# Fitting a helical minibinder to a DUF1579 protein

A binder that lies across a beta sheet must cover its nonpolar patches without stranding nearby charges away from water. This site, on a bacterial DUF1579 domain-containing protein, posed that problem: phenylalanine, valine, proline and glycine lay among charged side chains on the strands and adjoining loops.

Target sequence: MKGRHDFAFQTGEWQVRHRKLVRRLAGCRRWYEFGGTCRGWEVLGGAGNVDDHWLDDPGGAYAAATVRRADPATGLWTIWWMDQRFPGLAAPLEGRFEKGIGTFFGVDELEGQPIVMRFIWSRICANSARWEQAFSADGGTSWETNWVMDFARA

Starting binder sequence: DDDDDDDDSVVEALRRVLLKAGPKLEDKLVERGNFKAARTLARMIKAADDDEALRKIAKRFAEYLF

Predicted structure:
């Protein structure tokens, strides 16, 4: 089965240090930091993964969850994010891991304008990992990172 | 032998998402009357079919990571 267990590293309980850009796609250079937690586990025998986050965001603490699933024929993962503050699922991202780095893309809008979203999972070790999000307003030519999560195993 | 496998994978992933999900978002923007945003997205989708544009994107991505 292609892609099976690619997210196994995320299983378990994590302390998460968050950094977020104050304004997105606005030339902003101000960031803020906060803590949070994450618990992850495999589903579908390792061809899927779920996580459950608590975010101590100063703008209002909230829960969020992620569901991820691999296509067993291709090994391509799809990722859906759920934010408790809004109904429904965010637009999905698709991608895979190569050489220890997971790269995933999606298409969505920010304030009515089309963007490409990018997730990167990197620095994956037994007790730590990094996730980052970037947006592009120009089809992937240039990118602004706007959110970083540093995971440390609890 | 250049190690361009990461570039090829990133290029294909970006192309795939723009060609697969882009038209659906474009239709939604048109339904809402947001024609300027829809045209901007249409240009992104067209550029995703252009190998030279995508190679530039992949090169910048590789420089960012490595």
């Amino acid at each position: 089965m292609k892609g099976r267990h690619d997210f196994a590293f995320q299983t378990g309980e994590w302390q998460v240090r968050h950094r977020k850009l104050v304004r997105r796609l606005a030339g902003c250079r101000r960031w803020y930091e906060f803590g949070g937690t994450c618990r992850g586990w495999e589903v579908l025998g390792g061809a899927g993964n779920v996580d459950d986050h608590w975010l101590d965001d100063p703008g209002g603490a909230y829960a969020a969850a992620t569901v991820r699933r691999a296509d067993p024929a291709t090994g391509l993962w799809t990722i859906w994010w759920m934010d408790q503050r809004f109904p429904g699922l965010a637009a999905p991202l698709e991608g895979r891991f190569e050489k220890g780095i997971g790269t995933f893309f999606g298409v969505d809008e920010l304030e009515g304008q089309p963007i490409v979203m990018r997730f990167i999972w990197s620095r994956i070790c037994a007790n730590s990992a990094r996730w980052e999000q970037a947006f592009s307003a120009d089809g992937g030519t240039s990118w602004e990172t706007n959110w970083v999560m540093d995971f440390a195993r609890a | 032998d250049d190690d361009d496998d990461d570039d090829d994978s990133v290029v294909e992933a970006l192309r795939r998402v723009l060609l697969k999900a882009g038209p659906k978002l474009e239709d939604k923007l048109v339904e809402r009357g947001n024609f300027k945003a829809a045209r901007t997205l249409a240009r992104m989708i067209k550029a995703a079919d252009d190998d030279e544009a995508l190679r530039k994107i992949a090169k910048r991505f590789a420089e960012y990571l490595f």

The binder had three helices and 66 residues; every residue numbered above 66 here belongs to the target. Nothing was measured in a laboratory, and all structures and binding effects are computed predictions. A script chose the substitutions, and each variant was made from, and compared with, the best design so far.

## Variant 1: K20R

K20, on binder helix 1, formed a salt bridge with target E94. Arginine was predicted to leave binding about the same, and lysine stayed. R20 made the same bridge, suggesting that either positive side chain suited this carboxylate.

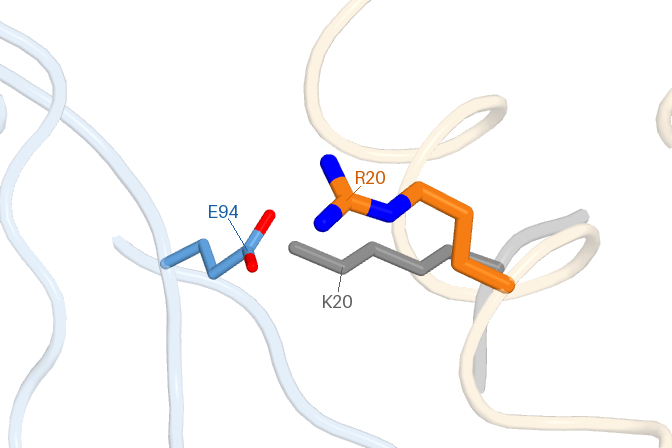
K20R beside target E94, with the old side chain gray, the new one orange and the target blue. Each close-up shows one of several predicted models, with close polar atoms joined by dashes; a bond that most other predictions lack is treated as absent in the text.

## Variant 2: L41F+I57V

L41 on helix 2 rested against target P114, and I57 on helix 3 against G140. The pair was predicted to weaken binding greatly. No reliable bound arrangement emerged. Phenylalanine may have crowded the proline, or valine fallen short of the glycine, but neither was tested alone.

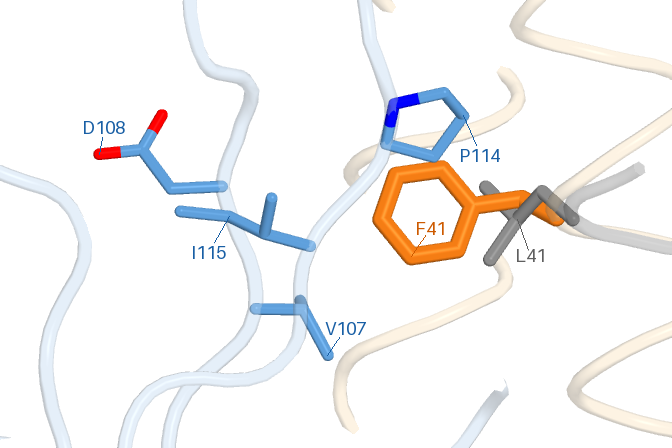
L41F among target V107, D108, P114 and I115.

## Variant 3: K20L+A37S+Y64K

K20 paired with target E94, A37 on helix 2 grazed G112, Q113 and P114, and Y64 on helix 3 hydrogen-bonded to E132 and T145. Predicted binding weakened. S37 hydrogen-bonded to the G112 backbone and met P114, but L20 and K64 found no lasting partners. Losing two polar anchors probably outweighed whatever serine added.

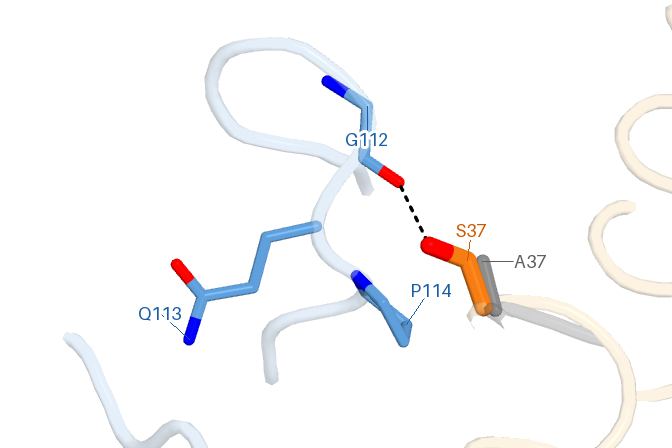
A37S next to target G112, Q113 and P114.

## Variant 4: A37I

Here only A37 changed, from its light contact with target G112, Q113 and P114. Isoleucine was predicted to weaken binding sharply, and the binder could not be placed with confidence. The likely reason was space: a gap that accepts a methyl group may exclude a branched side chain.

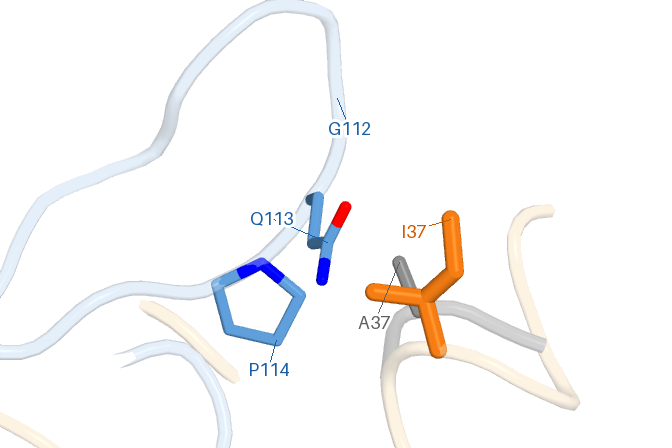
A37I with target G112, Q113 and P114.

## Variant 5: L18Q+A37L+L41V

L18 on helix 1 brushed target V107, V116 and G139, while A37 lay near P114 and L41 pressed against it. Modelled binding became much weaker, with no dependable structure. Leucine at 37 may have repeated the crowding, although a polar residue at 18 or a shorter one at 41 could also have hurt.

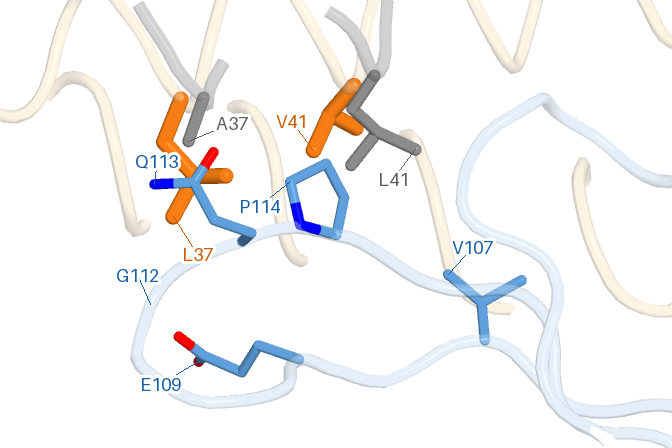
A37L+L41V laid onto the earlier design's pose, near target V107, E109, G112 and P114.

## Variant 6: L29F

L29, on helix 1, only just reached target E109 and G112. Phenylalanine was predicted to strengthen binding, and this became the best design so far. F29 lay against E109, G112 and P114, while binder L18 took over from A21 in contacting V107. A flat ring plausibly covered the exposed glycine backbone and proline ring better than leucine could.

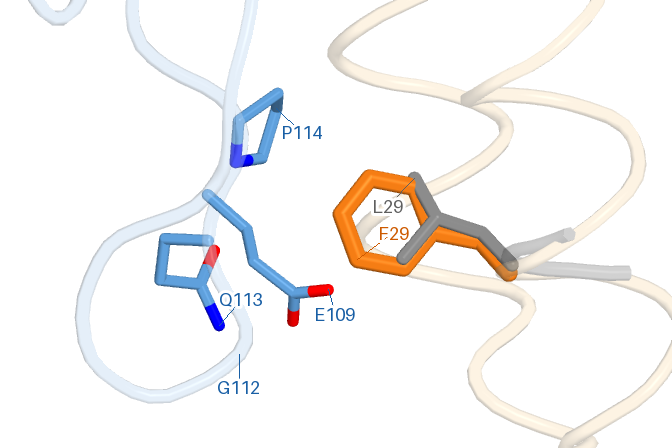
L29F beside target E109, G112, Q113 and P114.

## Variant 7: L14E+L18A+R60M

In the design now carrying F29, L14 on helix 1 contacted target F105, and L18 contacted V107 and V116. R60 on helix 3 lay against T141 and hydrogen-bonded to its backbone. The combination was predicted to weaken binding severely, leaving the geometry uncertain. Burying a carboxylate, shrinking a leucine and removing a hydrogen-bond donor were all plausible costs.

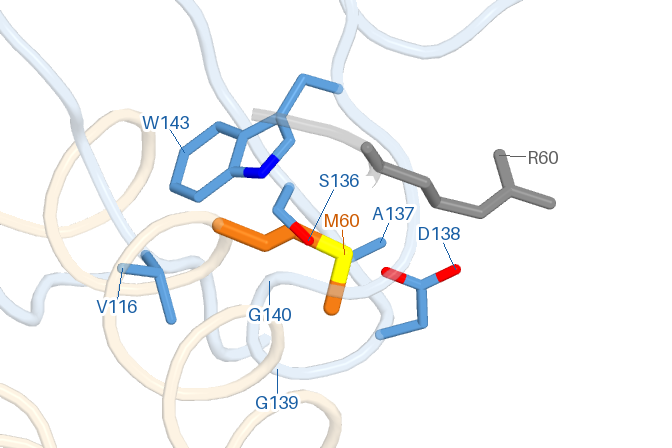
R60M laid onto the earlier design's pose, near target D138, G139, G140 and W143.

## Variant 8: M44F+F66Y

M44 on helix 2 touched target P114, A137, D138 and G139; the binder's terminal F66 had no consistent partner. Predicted binding was essentially unchanged, so the pair was set aside. F44 covered the same residues as methionine, and Y66 merely skimmed I101. One large nonpolar side chain apparently served as well as another at 44.

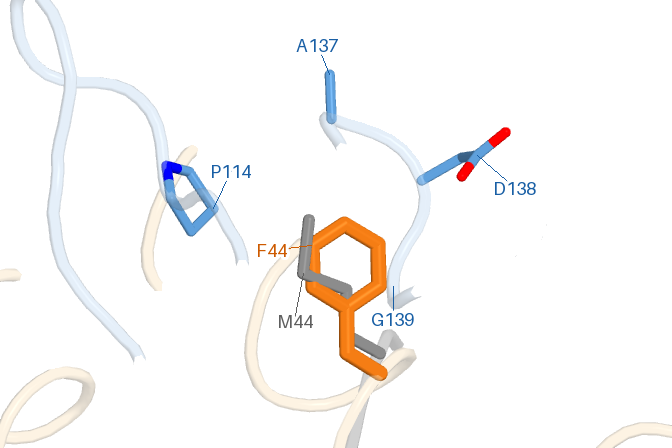
M44F against target P114, A137, D138 and G139.

## Variant 9: S9Y

S9, early in helix 1, hydrogen-bonded to target E98. Tyrosine made little difference to predicted binding and was not kept. Y9 lay against R96 and E98 and hydrogen-bonded to the backbones of R96 and T103. These additions may only have repaid the lost serine bond and the cost of displacing water.

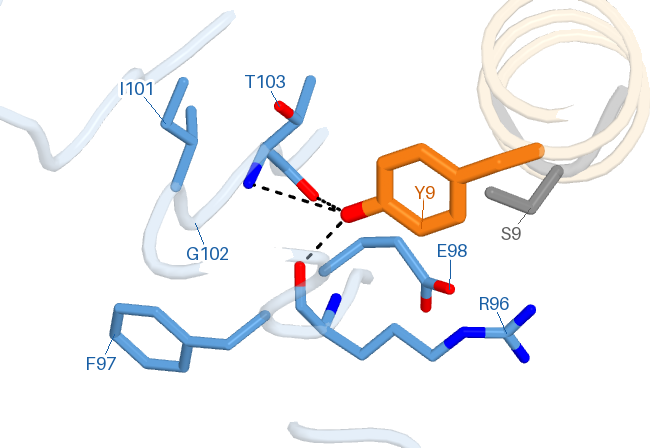
S9Y among target R96, E98, I101 and T103.

## Variant 10: K20M+I57L+R60V

K20 bridged to target E94, I57 sat against G140, and R60 bonded to the T141 backbone. Together, the substitutions were predicted to weaken binding greatly. No trustworthy complex resulted. Methionine and valine could not supply the former polar interactions, a possible explanation, though the altered branching at 57 may also have mattered.

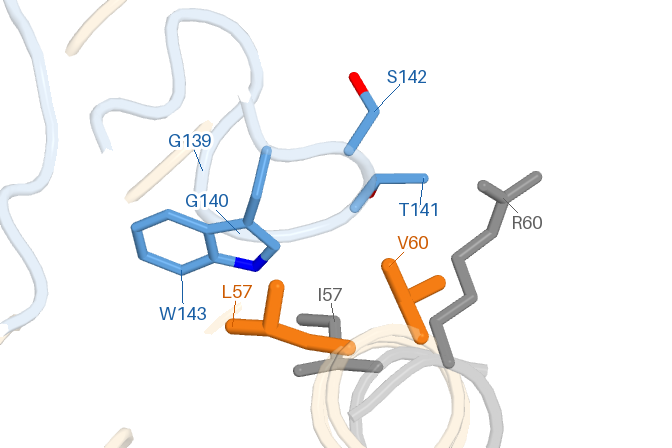
I57L+R60V laid onto the earlier design's pose, beside target G139, G140, T141 and W143.

## Variant 11: L18F+A21I+G22V

On helix 1, L18 contacted target V107 and V116, while A21 and G22 lightly touched V107. Computed binding weakened drastically, and the binder's placement was unresolved. Enlarging three neighbors at once may have held the helix off the sheet. Isoleucine and valine also branch close to the backbone, which helices accommodate less readily than alanine.

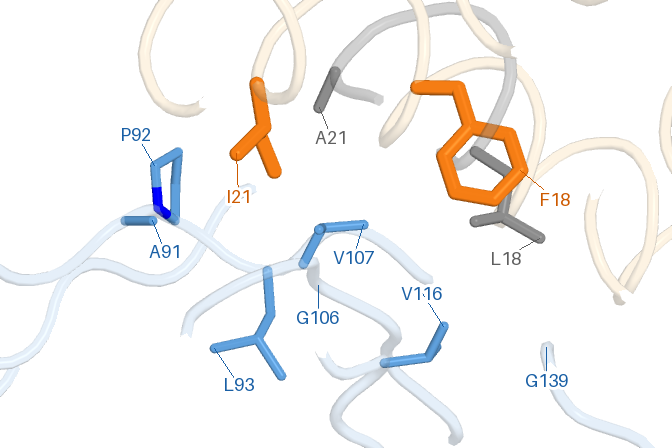
L18F+A21I near target A91, P92, V107 and V116.

## Variant 12: S9H+F29Q

S9 bonded to target E98, and F29 covered E109, G112 and P114. This pair was predicted to weaken binding by a wide margin. There was no reliable structure to inspect. Losing the ring at 29 seemed the likelier cause, since position 9 had tolerated tyrosine, but histidine could not be cleared.

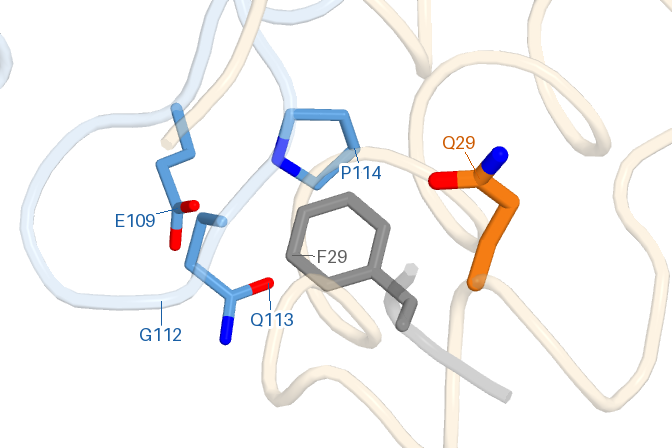
F29Q laid onto the earlier design's pose, with target E109, G112, Q113 and P114.

## Variant 13: A21Y+M44F+F66Y

A21 grazed target V107, M44 lay against P114 and the A137 to G139 loop, and F66 lacked a stable contact. The three substitutions were predicted to strengthen binding, and all were carried forward. Y21 reached P92, E94 and V107 and hydrogen-bonded to E94. F44 retained methionine's partners, while Y66 found none consistently. Because M44F+F66Y had been neutral on the same parent, A21Y probably supplied the gain, its ring covering nonpolar surface while its hydroxyl suited the neighboring carboxylate.

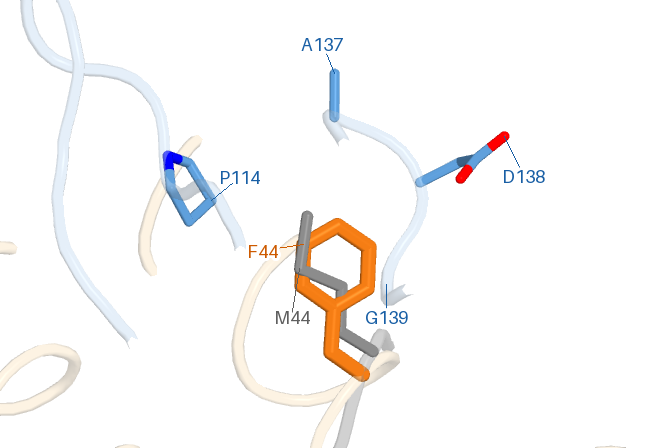
M44F beside target P114, A137, D138 and G139.

## Variant 14: D2E+F61L

D2, in the binder's acidic tail, had no regular partner; F61 on helix 3 contacted target T103, R118 and I120. Predicted binding strengthened, and both substitutions joined the best design so far. E2 remained free, and L61 kept only R118. Elsewhere, binder V10, Y21 and Y64 gained packing against E98, A91 and E132 respectively, while V10 and A13 eased off F105. The smaller leucine may have let the helices resettle, but the contacts gave no clear explanation and neither substitution was isolated.

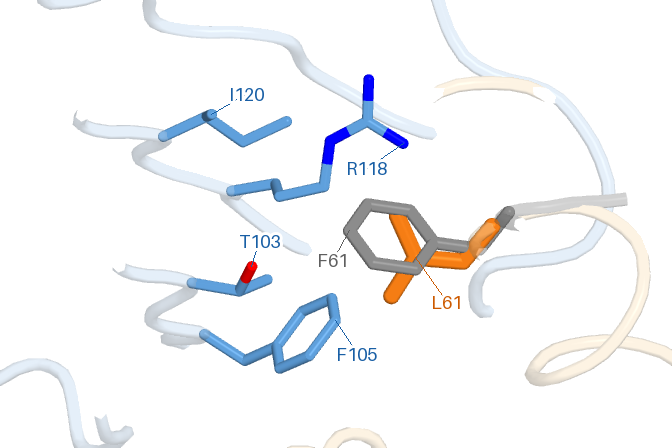
F61L among target T103, F105, R118 and I120.

## Variant 15: D6I+A13T+R16H

Along helix 1, D6 had no persistent contact, A13 skimmed target L76, E94, G95 and F105, and R16 lay against L76 and formed a salt bridge with E94. The set was predicted to weaken binding. I6 met K99, T13 met F105, and H16 hydrogen-bonded to E94. Trading arginine's charge for a shorter, mostly neutral histidine may have cost something, but the blame could not be assigned.

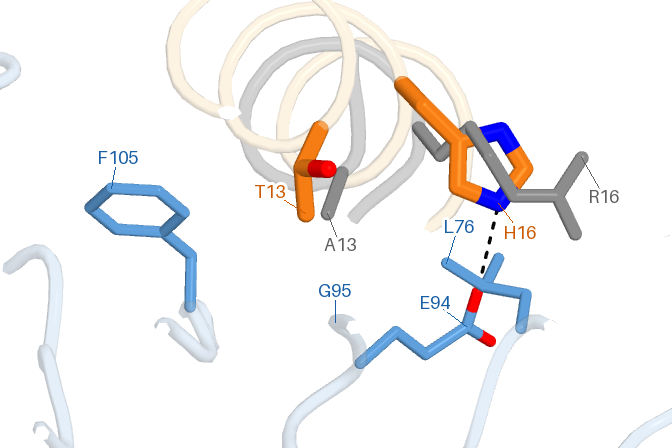
A13T+R16H near target L76, E94, G95 and F105.

## Variant 16: A13T+A37G+L41I

A13 lightly touched the patch around target F105, A37 brushed G112 and P114, and L41 rested on P114. Modelled binding held about level, and none of the three was adopted. T13 contacted F105, G37 still grazed P114, and I41 preserved leucine's contact. Keeping 37 small and 41 similar in volume apparently maintained the fit.

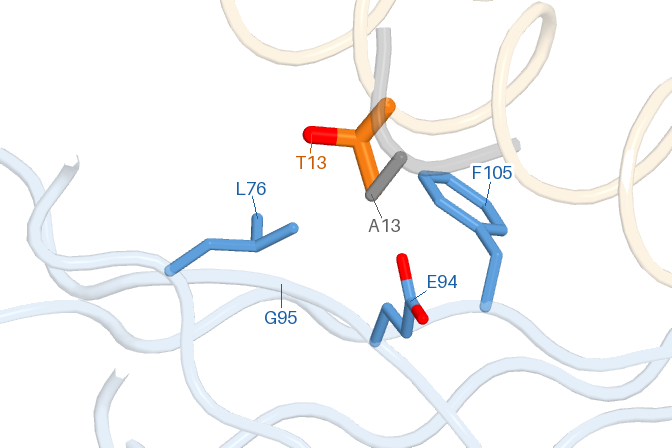
A13T with target L76, E94, G95 and F105.

## Variant 17: V10L

V10, on helix 1, sat against target E98 and T103. Leucine was predicted to weaken binding greatly. L10 retained only T103; binder L14 lost V116 and Y21 lost A91, while A13 and V17 gained F105 and V107 respectively. The longer side chain may have shifted the helix, although these exchanges did not explain so large an effect.

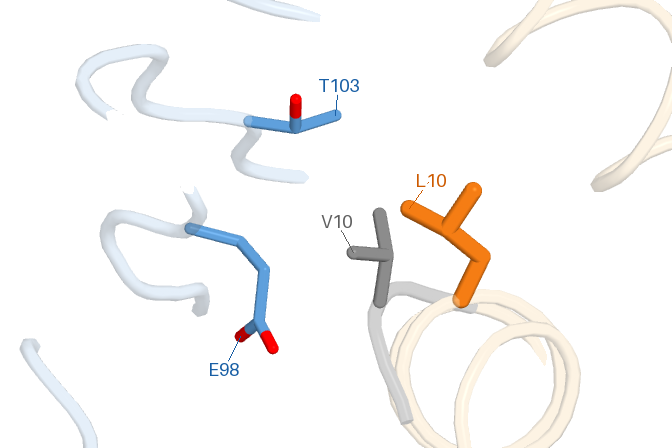
V10L beside target E98 and T103.

## Variant 18: A13K+V17N+T40A

A13 lay at the edge of target F105, V17 on helix 1 contacted E94, F105 and G106, and T40 on helix 2 touched P114. Far weaker binding was predicted, with no convincing bound geometry. Asparagine may have put an unsatisfied amide over the nonpolar patch; added bulk at 13 and lost packing at 40 were other candidates.

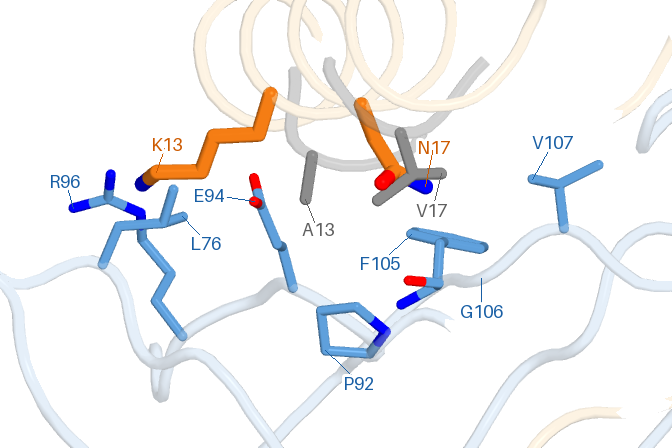
A13K+V17N laid onto the earlier design's pose, near target E94, R96, F105 and G106.

## Variant 19: D6I

D6, with no enduring target contact, was now changed alone. Isoleucine was predicted to weaken binding, so it may have contributed in variant 15 too. I6 also lacked a partner, but binder V10 moved from E98 and T103 to F105, and L14 lost V116. The effect seemed indirect, perhaps because aspartate helps stabilize the start of a helix.

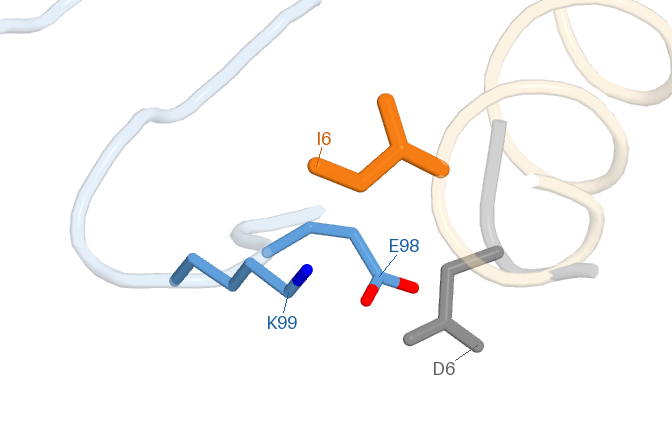
D6I near target E98 and K99.

## The design carrying D2E+A21Y+L29F+M44F+F61L+F66Y

Variant 14 was the best overall. It was predicted to bind far more strongly than the starting design, and its interface was modelled with confidence.

Final sequence: DEDDDDDDSVVEALRRVLLKYGPKLEDKFVERGNFKAARTLARFIKAADDDEALRKIAKRLAEYLY

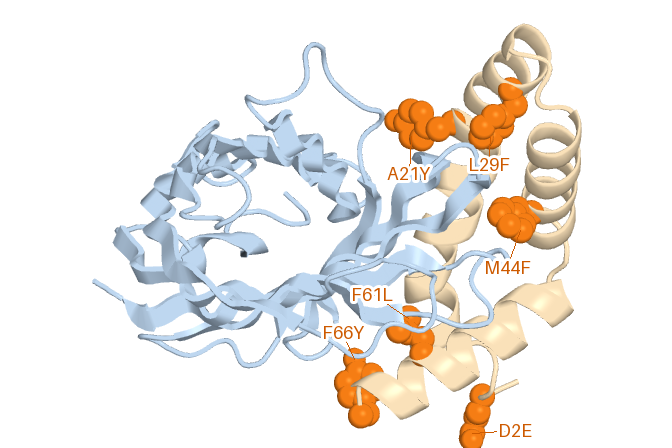
The whole final complex, with the target pale blue, the binder pale orange and the substituted side chains as orange spheres.

## What this target wants from a binder

The predictions favored a nonpolar stripe on helix 1, with L14, V17 and L18 covering target F105, G106, V107 and V116. Aromatic rings extended it: F29 over E109, G112 and P114, the one gain isolated by a single substitution, and Y21, which ended up against A91 and P92. On helix 2, T40, a leucine or isoleucine at 41, and a methionine or phenylalanine at 44 surrounded P114. On helix 3, I57 met G140, L61 met R118, and L65 covered I101 and I120.

Around this core, the favored design matched target glutamates with polar partners: R16 and a lysine or arginine at 20 for E94, R32 for E109, S9 for E98, and Y64 for E132. Binder N34 bonded to the G112 backbone.

The predictions argued most directly against isoleucine at 6, leucine at 10 and a bulky residue at 37, favoring aspartate, valine and a very small side chain respectively. They also disfavored combinations that put polar groups at 14, 17 or 18, or removed polar anchors at 20, 60 and 64, though those individual costs were never separated.